# Nanobody substitutions against a YqcC family protein

Target, a YqcC family protein from Cellvibrionaceae: MNKQRAAIAVLLFKLETELRELQLWQNQPPSKEALASTQPFCLDTLELHQWLQFVFIKRISQLLDSGGALPNRCDITPYAEEYWPSSDSSFESLLSCLRQLDAAFVDNG

Starting nanobody, numbered like the target by simple count along the chain: QVQLQESGGGLVQTGGSLRLSCKASGRTAGVFLMAWSRQAPGKQREFVASISVEEGYTYYSGSVKGRFTVSRDNAKETVYLQMNDLKPEDSAVYYCAASGSFFPTRKLSDYDYWGRGTQVTVSS

The two are predicted to dock like this:
């Protein structure tokens, strides 16, 4: 596992931890219909924290486990900063984690 | 590293339909998004529609929403743009694009690979 992959794995664990501390990690997955949405970004049927748990973390973890190619860019932070306003300091640690994840994917060889 | 080849362009009457295809080849494992854009003479290239390769999530510009449908084949090698109820304003060169970005984007600068384009002309 190279440095980029190791860093992303650590940040995915941190992201899960941040979501759990905010009570945003859920045991029940969204409906199959919500996850199969053909509308823009699934984000018409999912809250952002659900997308992070059931789409983003799931998919990136699968790629890390399989040795598959990783995205070269995620850019979650701009959307997340509109979704969770910076005026609410309770989300600052989560937003910091997302900034680090976005940066980690941009690490190219 | 990724080659994109569009096809299906042509001349069509107002109200008609066309289906564009874009075949991706090369190192496609790093492609997470594919999109269509278009450029009319004298105008800037604009986003039309996108699809996430693995999940199939789609996004449309307001000018084409409800008339155009982006889809992909079962092998995830080819992306289609079904264009219905075509208008003269839809006349443009249509370009296929691909990105390694996981999060959906309408920003054309986030697309790393581009095809040569296919001309669509809608007659009045």
């Amino acid at each position: 596992m190279n440095k980029q992959r190791a860093a992303i794995a650590v940040l995915l664990f941190k992201l899960e931890t941040e979501l759990r501390e905010l009570q945003l990690w859920q045991n029940q997955p969204p409906s199959k219909e919500a996850l199969a949405s053909t509308q823009p970004f699934c984000l018409d049927t999912l809250e952002l924290h659900q997308w992070l748990q059931f789409v983003f973390i799931k998919r990136i973890s699968q790629l890390l486990d399989s040795g598959g190619a990783l995205p070269n860019r995620c850019d979650i932070t701009p959307y997340a900063e509109e979704y969770w306003p910076s005026s609410d300091s309770s989300f600052e640690s989560l937003l910091s984690c997302l900034r680090q994840l976005d940066a980690a994917f941009v690490d190219n060889g | 590293q990724v080659q994109l080849q569009e096809s299906g362009g042509g001349l069509v009457q107002t109200g008609g339909s066309l289906r564009l295809s874009c075949k991706a080849s090369g190192r496609t494992a790093g492609v997470f998004l594919m999109a269509w854009s278009r450029q009319a003479p004298g105008k800037q290239r604009e986003f039309v529609a996108s699809i996430s390769v693995e999940e199939g999530y789609t996004y449309y510009s307001g000018s084409v929403k409800g008339r155009f449908t982006v889809s992909r084949d079962n092998a995830k090698e080819t992306v289609y743009l079904q264009m219905n109820d075509l208008k003269p304003e839809d006349s443009a060169v249509y370009y296929c694009a691909a990105s390694g970005s996981f999060f959906p984007t309408r920003k054309l600068s986030d697309y790393d690979y581009w095809g040569r384009g296919t001309q669509v002309t809608v007659s009045s």

The structures and outcomes described here are computed, not measured, and real binding may differ.

## Phe102Gln/Pro104Glu/Tyr111Thr

All three substitutions fall in CDR3. In the parent, here the starting nanobody, Phe102 packs against the target's Trp51, Val55, Phe56, Arg59 and Pro71, and its backbone hydrogen-bonds with that of Arg73. Pro104 rests on the target's Phe41, while Tyr111 has no steady contact. The variant scores far below the parent, which is retained. The model finds no reliable placement for it, so no new contacts can be described. A likely factor is the exchange of a large aromatic residue for polar glutamine in a largely nonpolar setting, though the three changes are not separated.

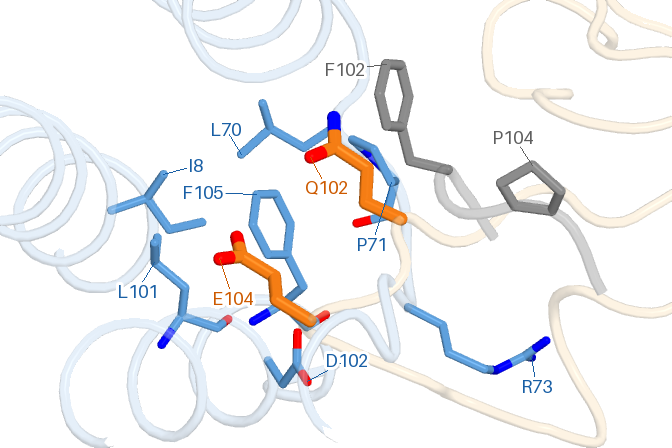
Phe102Gln and Pro104Glu laid onto the earlier design's pose, with the old side chains in gray, the new ones in orange and target residues, including Leu70, Pro71 and Arg73, in blue. Throughout, dashed lines are the polar contacts of just the one model drawn; some don't hold up in repeat predictions, and the text doesn't count them.

## Tyr57Phe/Gly100Glu/Ser109Lys

Tyr57, in CDR2, hydrogen-bonds through its side chain to the backbone of the target's Leu35 and packs on Cys42. In CDR3, Gly100 pairs backbone to backbone with the target's Asn72, and Ser109 makes no steady contact. This variant is disfavored by the calculation, and the parent stands. Phe57 packs on target residues Leu35, Phe41, Cys42 and Val55, but the hydrogen bond is gone; Glu100 packs on and hydrogen-bonds to Asn72, and Lys109 remains without a steady contact. Loss of the tyrosine hydroxyl may outweigh the added packing, although the other substitutions could contribute.

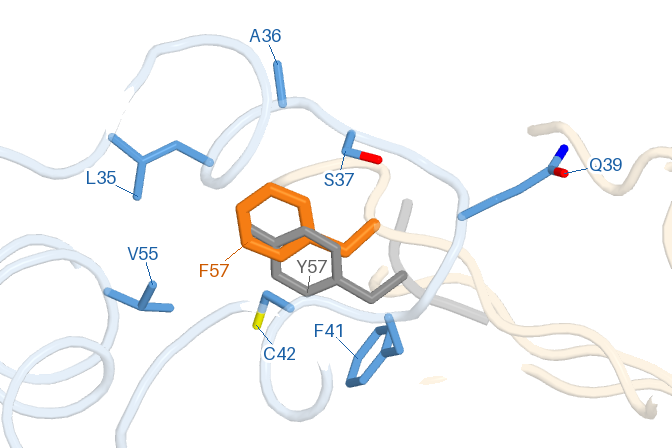
Tyr57Phe beside target residues Leu35, Phe41, Cys42 and Val55.

## Pro104Val/Asp112Glu

Both substitutions are in CDR3. Pro104 packs on the target's Phe41, and Asp112 only grazes Asn72. The variant scores above the parent and replaces it. Val104 has little more than a passing contact with the target's Pro40, whereas Glu112 hydrogen-bonds to Asn72. Elsewhere, Phe102 adds packing on the target's Ile60, and Phe103 exchanges Cys74 for Pro40. The longer acidic side chain at 112 probably reaches Asn72 more easily, but its share of the gain is not isolated.

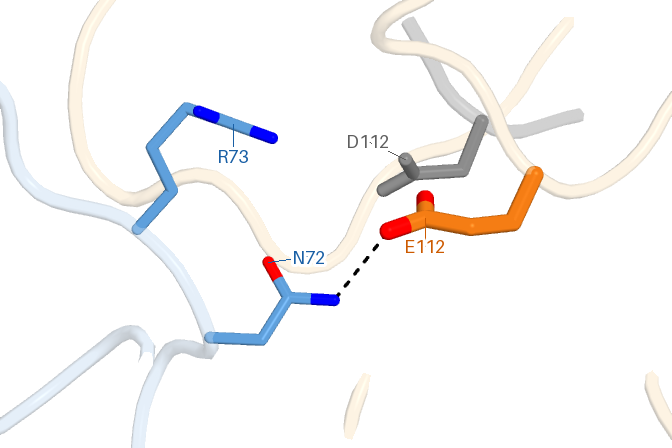
Asp112Glu beside the target's Asn72 and Arg73.

## Glu55Trp/Asp110Glu

In the new parent, Glu55 of CDR2 lies at the edge of the target's Val55 and Arg59, and Asp110 of CDR3 forms a salt bridge with Arg73. With both substitutions made, the variant scores far below the parent, which is kept. Trp55 packs on the target's Arg59, but the binder's Phe102 loses its own packing there. Glu110 keeps only a backbone hydrogen bond to Arg73 and sits near the like-charged Asp75. Weakened charge pairing is a plausible cause, with the two substitutions unresolved.

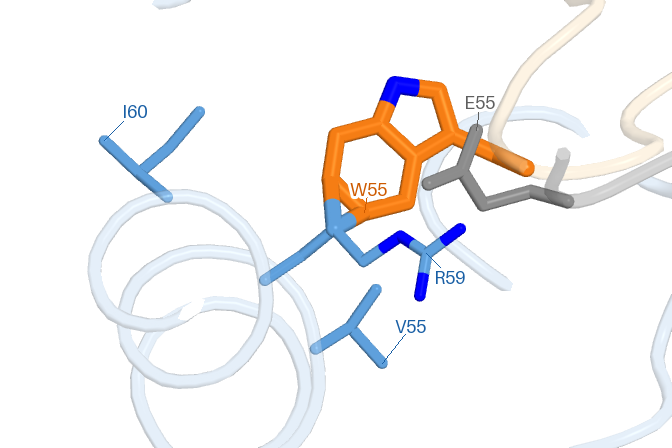
Glu55Trp beside the target's Val55, Arg59 and Ile60.

## Phe103Leu/Val104Pro/Thr105Ser

These three neighbors lie in CDR3. Phe103 packs on the target's Pro40 and Phe41, Val104 makes slight contact with Pro40, and Thr105 has no steady contact. The calculation favors the variant, which becomes the parent. Leu103 packs on the target's Phe41 and Trp51, and the restored Pro104 packs on Pro40; Ser105 is still without a steady contact. Leucine is smaller than phenylalanine but still nonpolar, which may suit this patch, though the improvement belongs to the set as a whole.

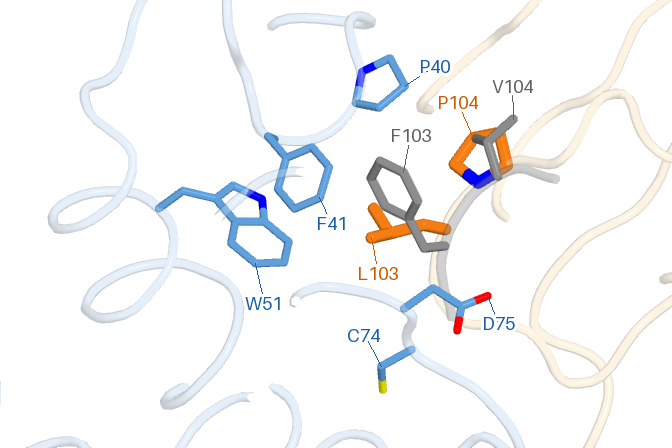
Phe103Leu and Val104Pro beside target residues Pro40, Phe41 and Trp51.

## Gly100Asp/Leu103Phe/Asp110Ser

The parent's Gly100 makes its backbone pairing with the target's Asn72, Leu103 packs on Phe41 and Trp51, and Asp110 packs on Arg73 while its backbone hydrogen-bonds to the same residue. Changing all three is strongly disfavored by the calculation, leaving the parent in place. The binder has no dependable predicted position, so the new side chains cannot be assigned contacts. A side chain at position 100, where glycine has none, may be hard to accommodate; the other two changes remain possible causes.

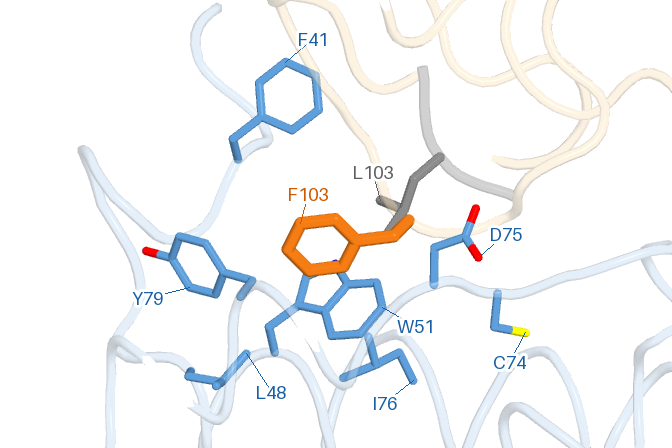
Leu103Phe beside target residues including Phe41, Trp51, Cys74 and Tyr79.

## Phe32Asn/Tyr57Met

Phe32, in CDR1, packs on the target's Leu63, Ala69, Leu70 and Pro71. Tyr57 packs on Thr38, Gln39, Pro40 and Cys42 and hydrogen-bonds to Trp51. The variant lands far below the parent, which carries on. Asn32 retains only Pro71, while Met57 packs on the target's Arg59 instead of its former neighbors. The backbone pairing between the binder's Thr58 and the target's Thr38 also disappears. Losing two aromatic side chains, one of them a hydrogen-bonding partner, probably loosens both regions, but their separate costs are unknown.

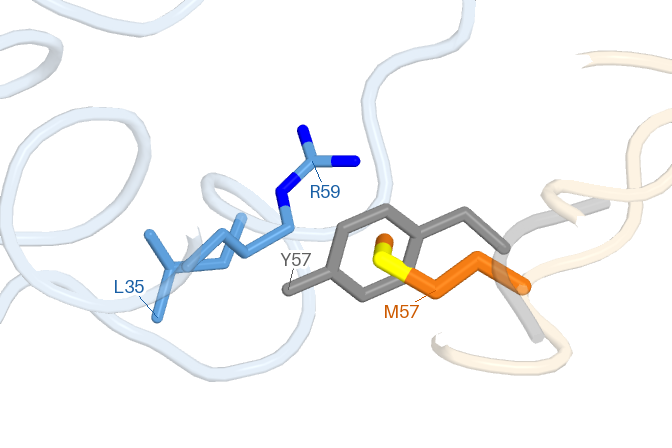
Tyr57Met, with the old binder laid onto the new pose, beside the target's Leu35 and Arg59.

## Ala29Tyr/Glu55Asp/Glu112Leu

Ala29, in CDR1, just brushes the target's Ala69. Glu55 forms a salt bridge with Arg59, and Glu112 hydrogen-bonds to Asn72. The variant scores far below the parent, so nothing is carried forward. Its predicted placement is too uncertain to say what the new residues touch. Nonpolar leucine cannot replace glutamate's side-chain hydrogen bond, which may contribute, but the larger residue at 29 and the shorter acid at 55 are equally untested on their own.

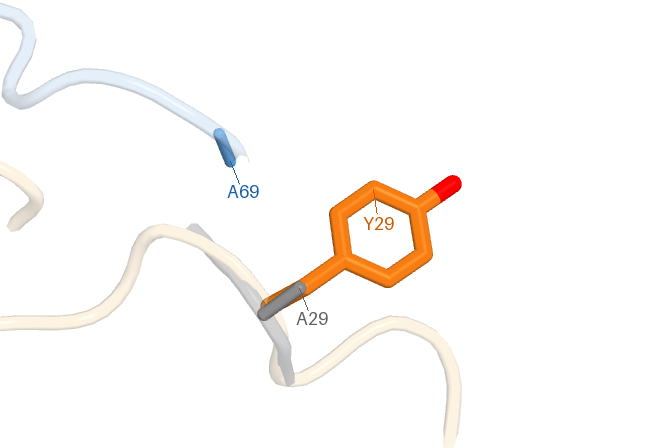
Ala29Tyr laid onto the earlier design's pose, beside the target's Ala69.

## Tyr57Glu/Gly100Gln

Here the parent's Tyr57, with its packing on target residues Thr38, Gln39, Pro40 and Cys42 and its hydrogen bond to Trp51, becomes acidic. Gly100, paired through its backbone with Asn72, gains a long polar side chain. The calculation strongly disfavors the result, and the parent is unchanged. No trustworthy arrangement emerges for the variant. A charged residue is a poor chemical match for the nonpolar part of Tyr57's surroundings, although Gly100Gln may share the blame.

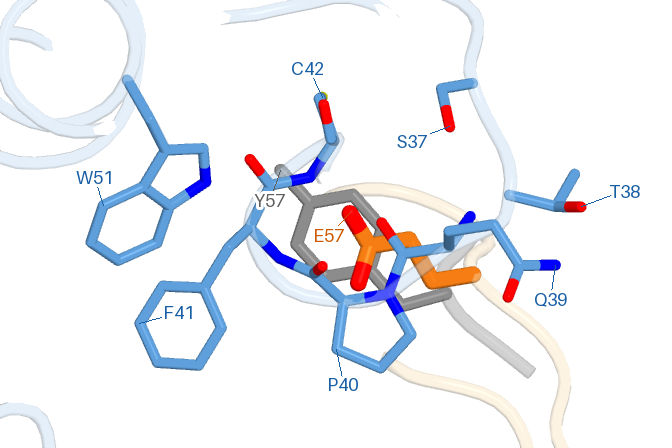
Tyr57Glu laid onto the earlier design's pose, beside target residues including Thr38, Pro40, Cys42 and Trp51.

## Tyr57Phe/Asp110Ala/Glu112Arg

Tyr57 has the same contacts as before, Asp110 packs on the target's Arg73 and bonds to it through its backbone, and Glu112 hydrogen-bonds to Asn72. The variant scores far below the parent, which remains the reference. Phe57 packs on the target's Cys42 and Val55 without the hydrogen bond to Trp51; Ala110 has no steady contact, and Arg112 only skims Asn72. The binder's Glu54 gains a salt bridge with Arg59, evidently without rescuing the design. Lost polar interactions offer a reasonable explanation, shared among the substitutions.

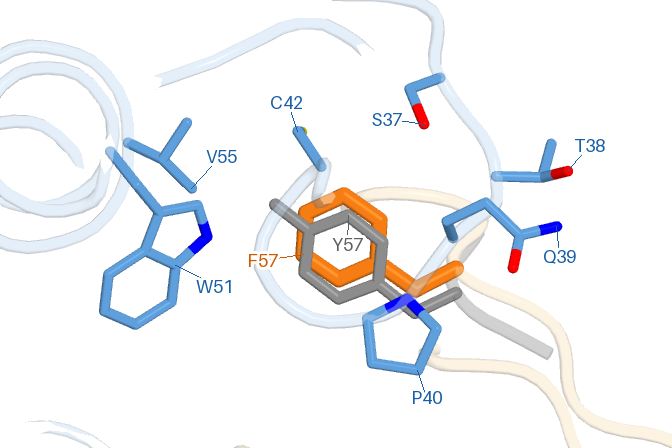
Tyr57Phe beside target residues including Pro40, Cys42, Trp51 and Val55.

## Glu54Thr/Glu55Gly/Tyr59Ser

All three positions belong to CDR2. Glu54 packs on the target's Arg59, Glu55 forms a salt bridge with that same arginine, and Tyr59 packs on Pro40. This variant falls far below the parent, which is retained. Thr54 still packs on Arg59, but Gly55 has only a faint contact with the target's Ser37, and Ser59 has no steady contact. Removing two negative charges near a positive arginine is probably costly, with the loss of Tyr59's packing a further possibility.

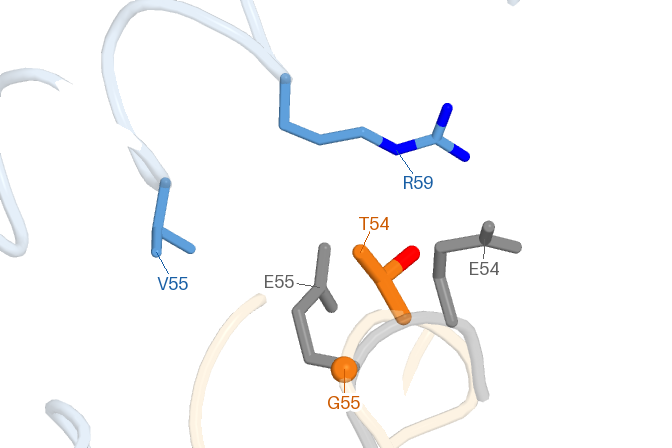
Glu54Thr and Glu55Gly beside the target's Val55 and Arg59.

## Gly30Leu/Leu33Thr

These two substitutions are in CDR1. Gly30 barely meets the target's Ala69, and Leu33 has no steady contact. The variant scores above the parent and takes its place. Leu30 has no more than the same marginal contact with Ala69, and Thr33 still lacks a steady one. Meanwhile, the binder's Leu103 no longer packs on Trp51, nor Pro104 on Pro40. The contacts therefore do not explain the gain.

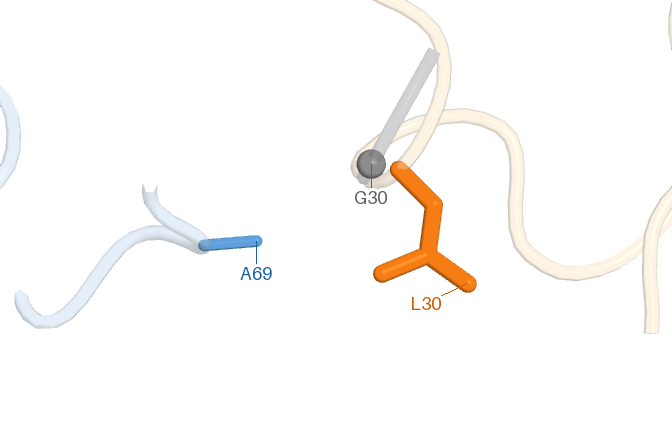
Gly30Leu beside the target's Ala69.

## Phe32Pro/Gly56Asp/Leu103Phe

Phe32 packs on the target's Leu63, Ala69, Leu70 and Pro71. Gly56, in CDR2, makes only light contact with Thr38, and Leu103 packs on Phe41. The combined variant is strongly disfavored by the calculation, and the parent persists. The model does not place it with confidence. Proline is smaller than phenylalanine and lacks its aromatic ring, so it may fill the CDR1 contact poorly; the changes at 56 and 103 prevent a firmer conclusion.

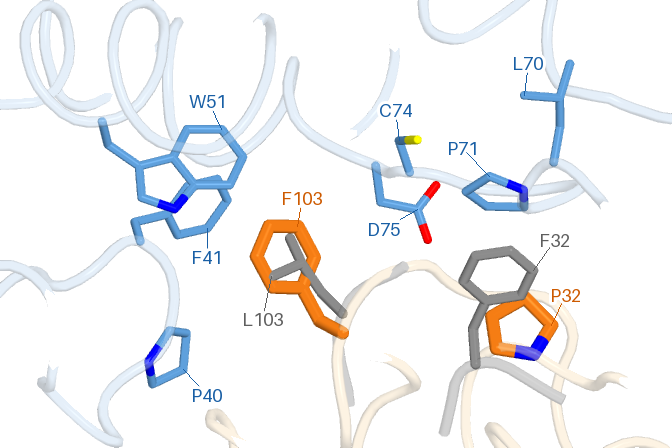
Leu103Phe and Phe32Pro beside target residues including Phe41, Trp51, Leu70 and Pro71.

## Ser101Asn/Glu112Tyr

Ser101, in CDR3, lies lightly against the target's Asn72 and Arg73, while Glu112 hydrogen-bonds to Asn72. The variant scores level with the parent, which is kept. Asn101 now packs on the target's Arg73, whereas Tyr112 merely touches Asn72 and Arg73 and loses the hydrogen bond. Better packing by the larger Asn101 may offset that loss, but the pair does not show whether either change matters alone.

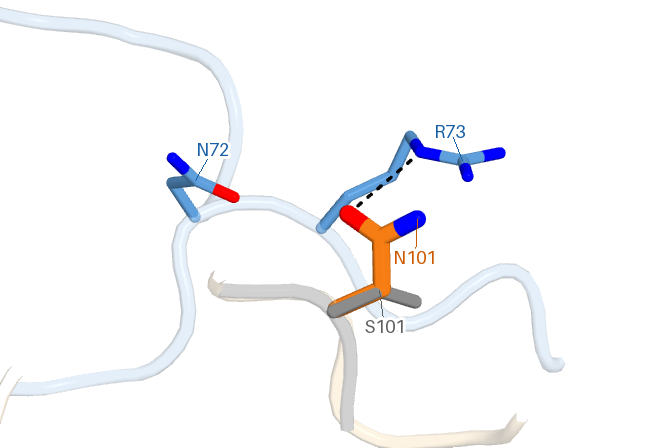
Ser101Asn beside the target's Asn72 and Arg73.

## Tyr57Phe/Leu103Phe/Glu112Asp

The parent's Tyr57 packs on the target's Thr38, Gln39, Pro40, Cys42 and Trp51 and hydrogen-bonds to Trp51. Leu103 packs on Phe41, and Glu112 bonds to Asn72. With these three changes, the score drops far below that of the parent, which stays. Phe57 packs only on Gln39 and Pro40, and Asp112 barely reaches Asn72. Phe103 does pack on the target's Phe41, Trp51 and Cys74, but this broader contact does not compensate. Loss of hydrogen bonding is the likelier weakness, not assignable to one position.

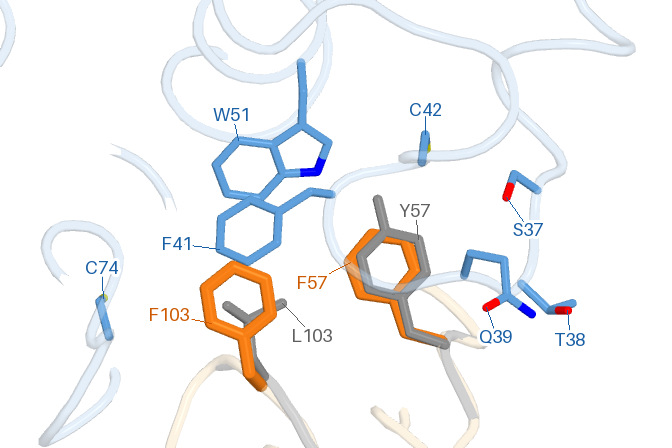
Tyr57Phe and Leu103Phe beside target residues including Gln39, Phe41, Trp51 and Cys74.

## Gly100Ala/Phe102Arg

Gly100 pairs with the backbone of the target's Asn72. Phe102 packs on Trp51, Phe56, Arg59, Ile60, Pro71 and Cys74, with a backbone pairing to Arg73. The variant scores far below the parent, which is not displaced. No convincing bound arrangement is predicted. Arginine would bring positive charge close to the target's Arg59 and Arg73 in place of an aromatic ring, a probable penalty, though even the small Gly100Ala change cannot be excluded.

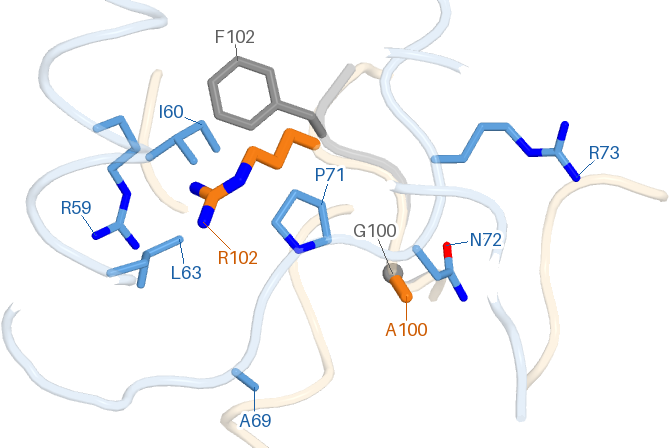
Phe102Arg and Gly100Ala laid onto the earlier design's pose, beside target residues including Arg59, Pro71, Asn72 and Arg73.

## Tyr57Ile/Leu103Phe

Tyr57 again starts with its broad packing and its hydrogen bond to the target's Trp51, and Leu103 with its packing on Phe41. Substituting both is strongly disfavored by the calculation; the parent holds. The binder shifts on the target: Ile57 packs on Leu43 and Val55, and Phe103 on Trp51 and Tyr79. New contacts to Arg73 appear, but Thr58 loses its backbone pairing with Thr38 and Tyr59 its packing on Pro40. Isoleucine cannot supply tyrosine's hydrogen bond, a likely contributor alongside the change at 103.

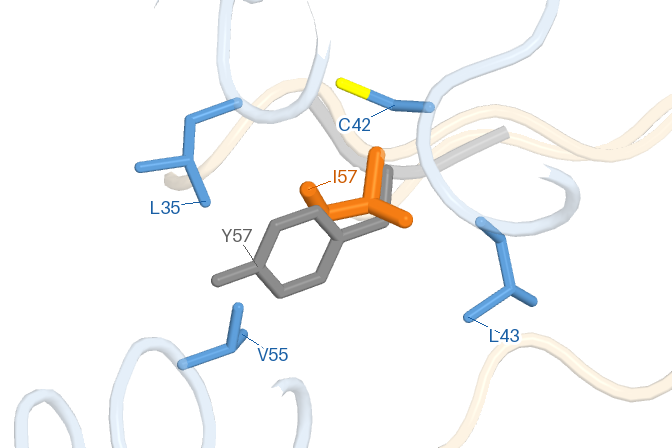
Tyr57Ile, with the old binder laid onto the new pose, beside the target's Leu35, Cys42, Leu43 and Val55.

## Tyr59His/Leu103Met

Tyr59 packs on the target's Pro40, and Leu103 on Phe41. The variant is neither favored nor disfavored, scoring about the same as the parent, which is retained. His59 still packs on Pro40, and Met103 packs on Pro40, Phe41 and Trp51. Both replacements can preserve the local packing, which may explain the near-equal result, although opposing effects could also cancel.

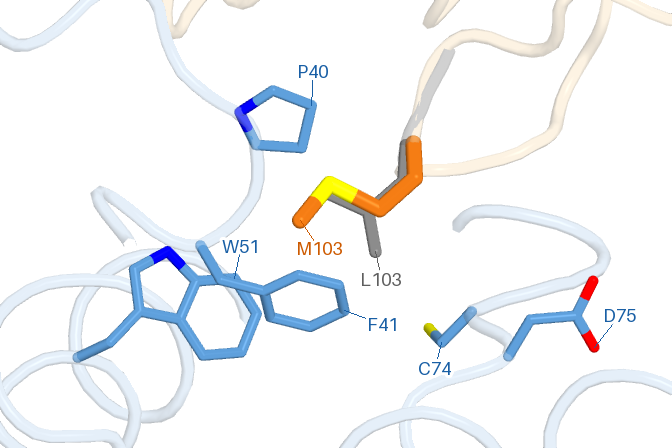
Leu103Met beside target residues including Pro40, Phe41 and Trp51.

## The resulting design

The best design overall is the Gly30Leu/Leu33Thr variant, which also carries Phe103Leu, Thr105Ser and Asp112Glu. It scores far above the starting nanobody, and its predicted interface is confident.

Final nanobody: QVQLQESGGGLVQTGGSLRLSCKASGRTALVFTMAWSRQAPGKQREFVASISVEEGYTYYSGSVKGRFTVSRDNAKETVYLQMNDLKPEDSAVYYCAASGSFLPSRKLSDYEYWGRGTQVTVSS

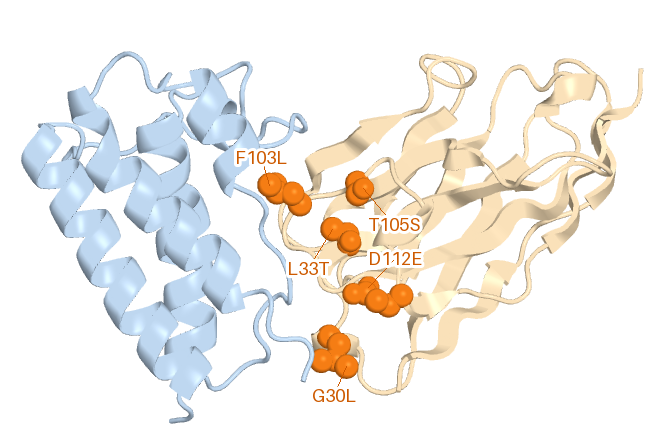
The whole final complex, with the target in pale blue, the binder in pale orange and the side chains that differ from the start as orange spheres.

## What this target wants from a binder

The predictions favor aromatic anchors at three binder positions. Phe32 meets the target's Leu63, Ala69, Leu70 and Pro71; Phe102 fits among Trp51, Phe56, Ile60 and Pro71; and Tyr57 combines packing with a hydrogen bond. Every replacement tried at these positions accompanies a lower score, including phenylalanine at 57, though always in combination with other changes.

Acidic residues at 54 and 55 suit the target's Arg59, and Asp110 suits Arg73. Gly100 is best left alone: all four replacements occur in disfavored variants, even where glutamate gains a hydrogen bond to Asn72. At 112, glutamate can bond to Asn72, but the neutral result with tyrosine suggests that this bond is not indispensable.

Position 103 favors a flexible nonpolar side chain, leucine or perhaps methionine. Returning to phenylalanine always coincides with a large loss, never tested alone. Position 59 appears to need packing on Pro40, which tyrosine or histidine can provide. The main things to avoid are polar or charged replacements for the aromatic anchors and the loss of acids facing the target's arginines. The benefit of the CDR1 pair Leu30 and Thr33 remains unexplained by contacts, so it is a weaker basis for a general rule.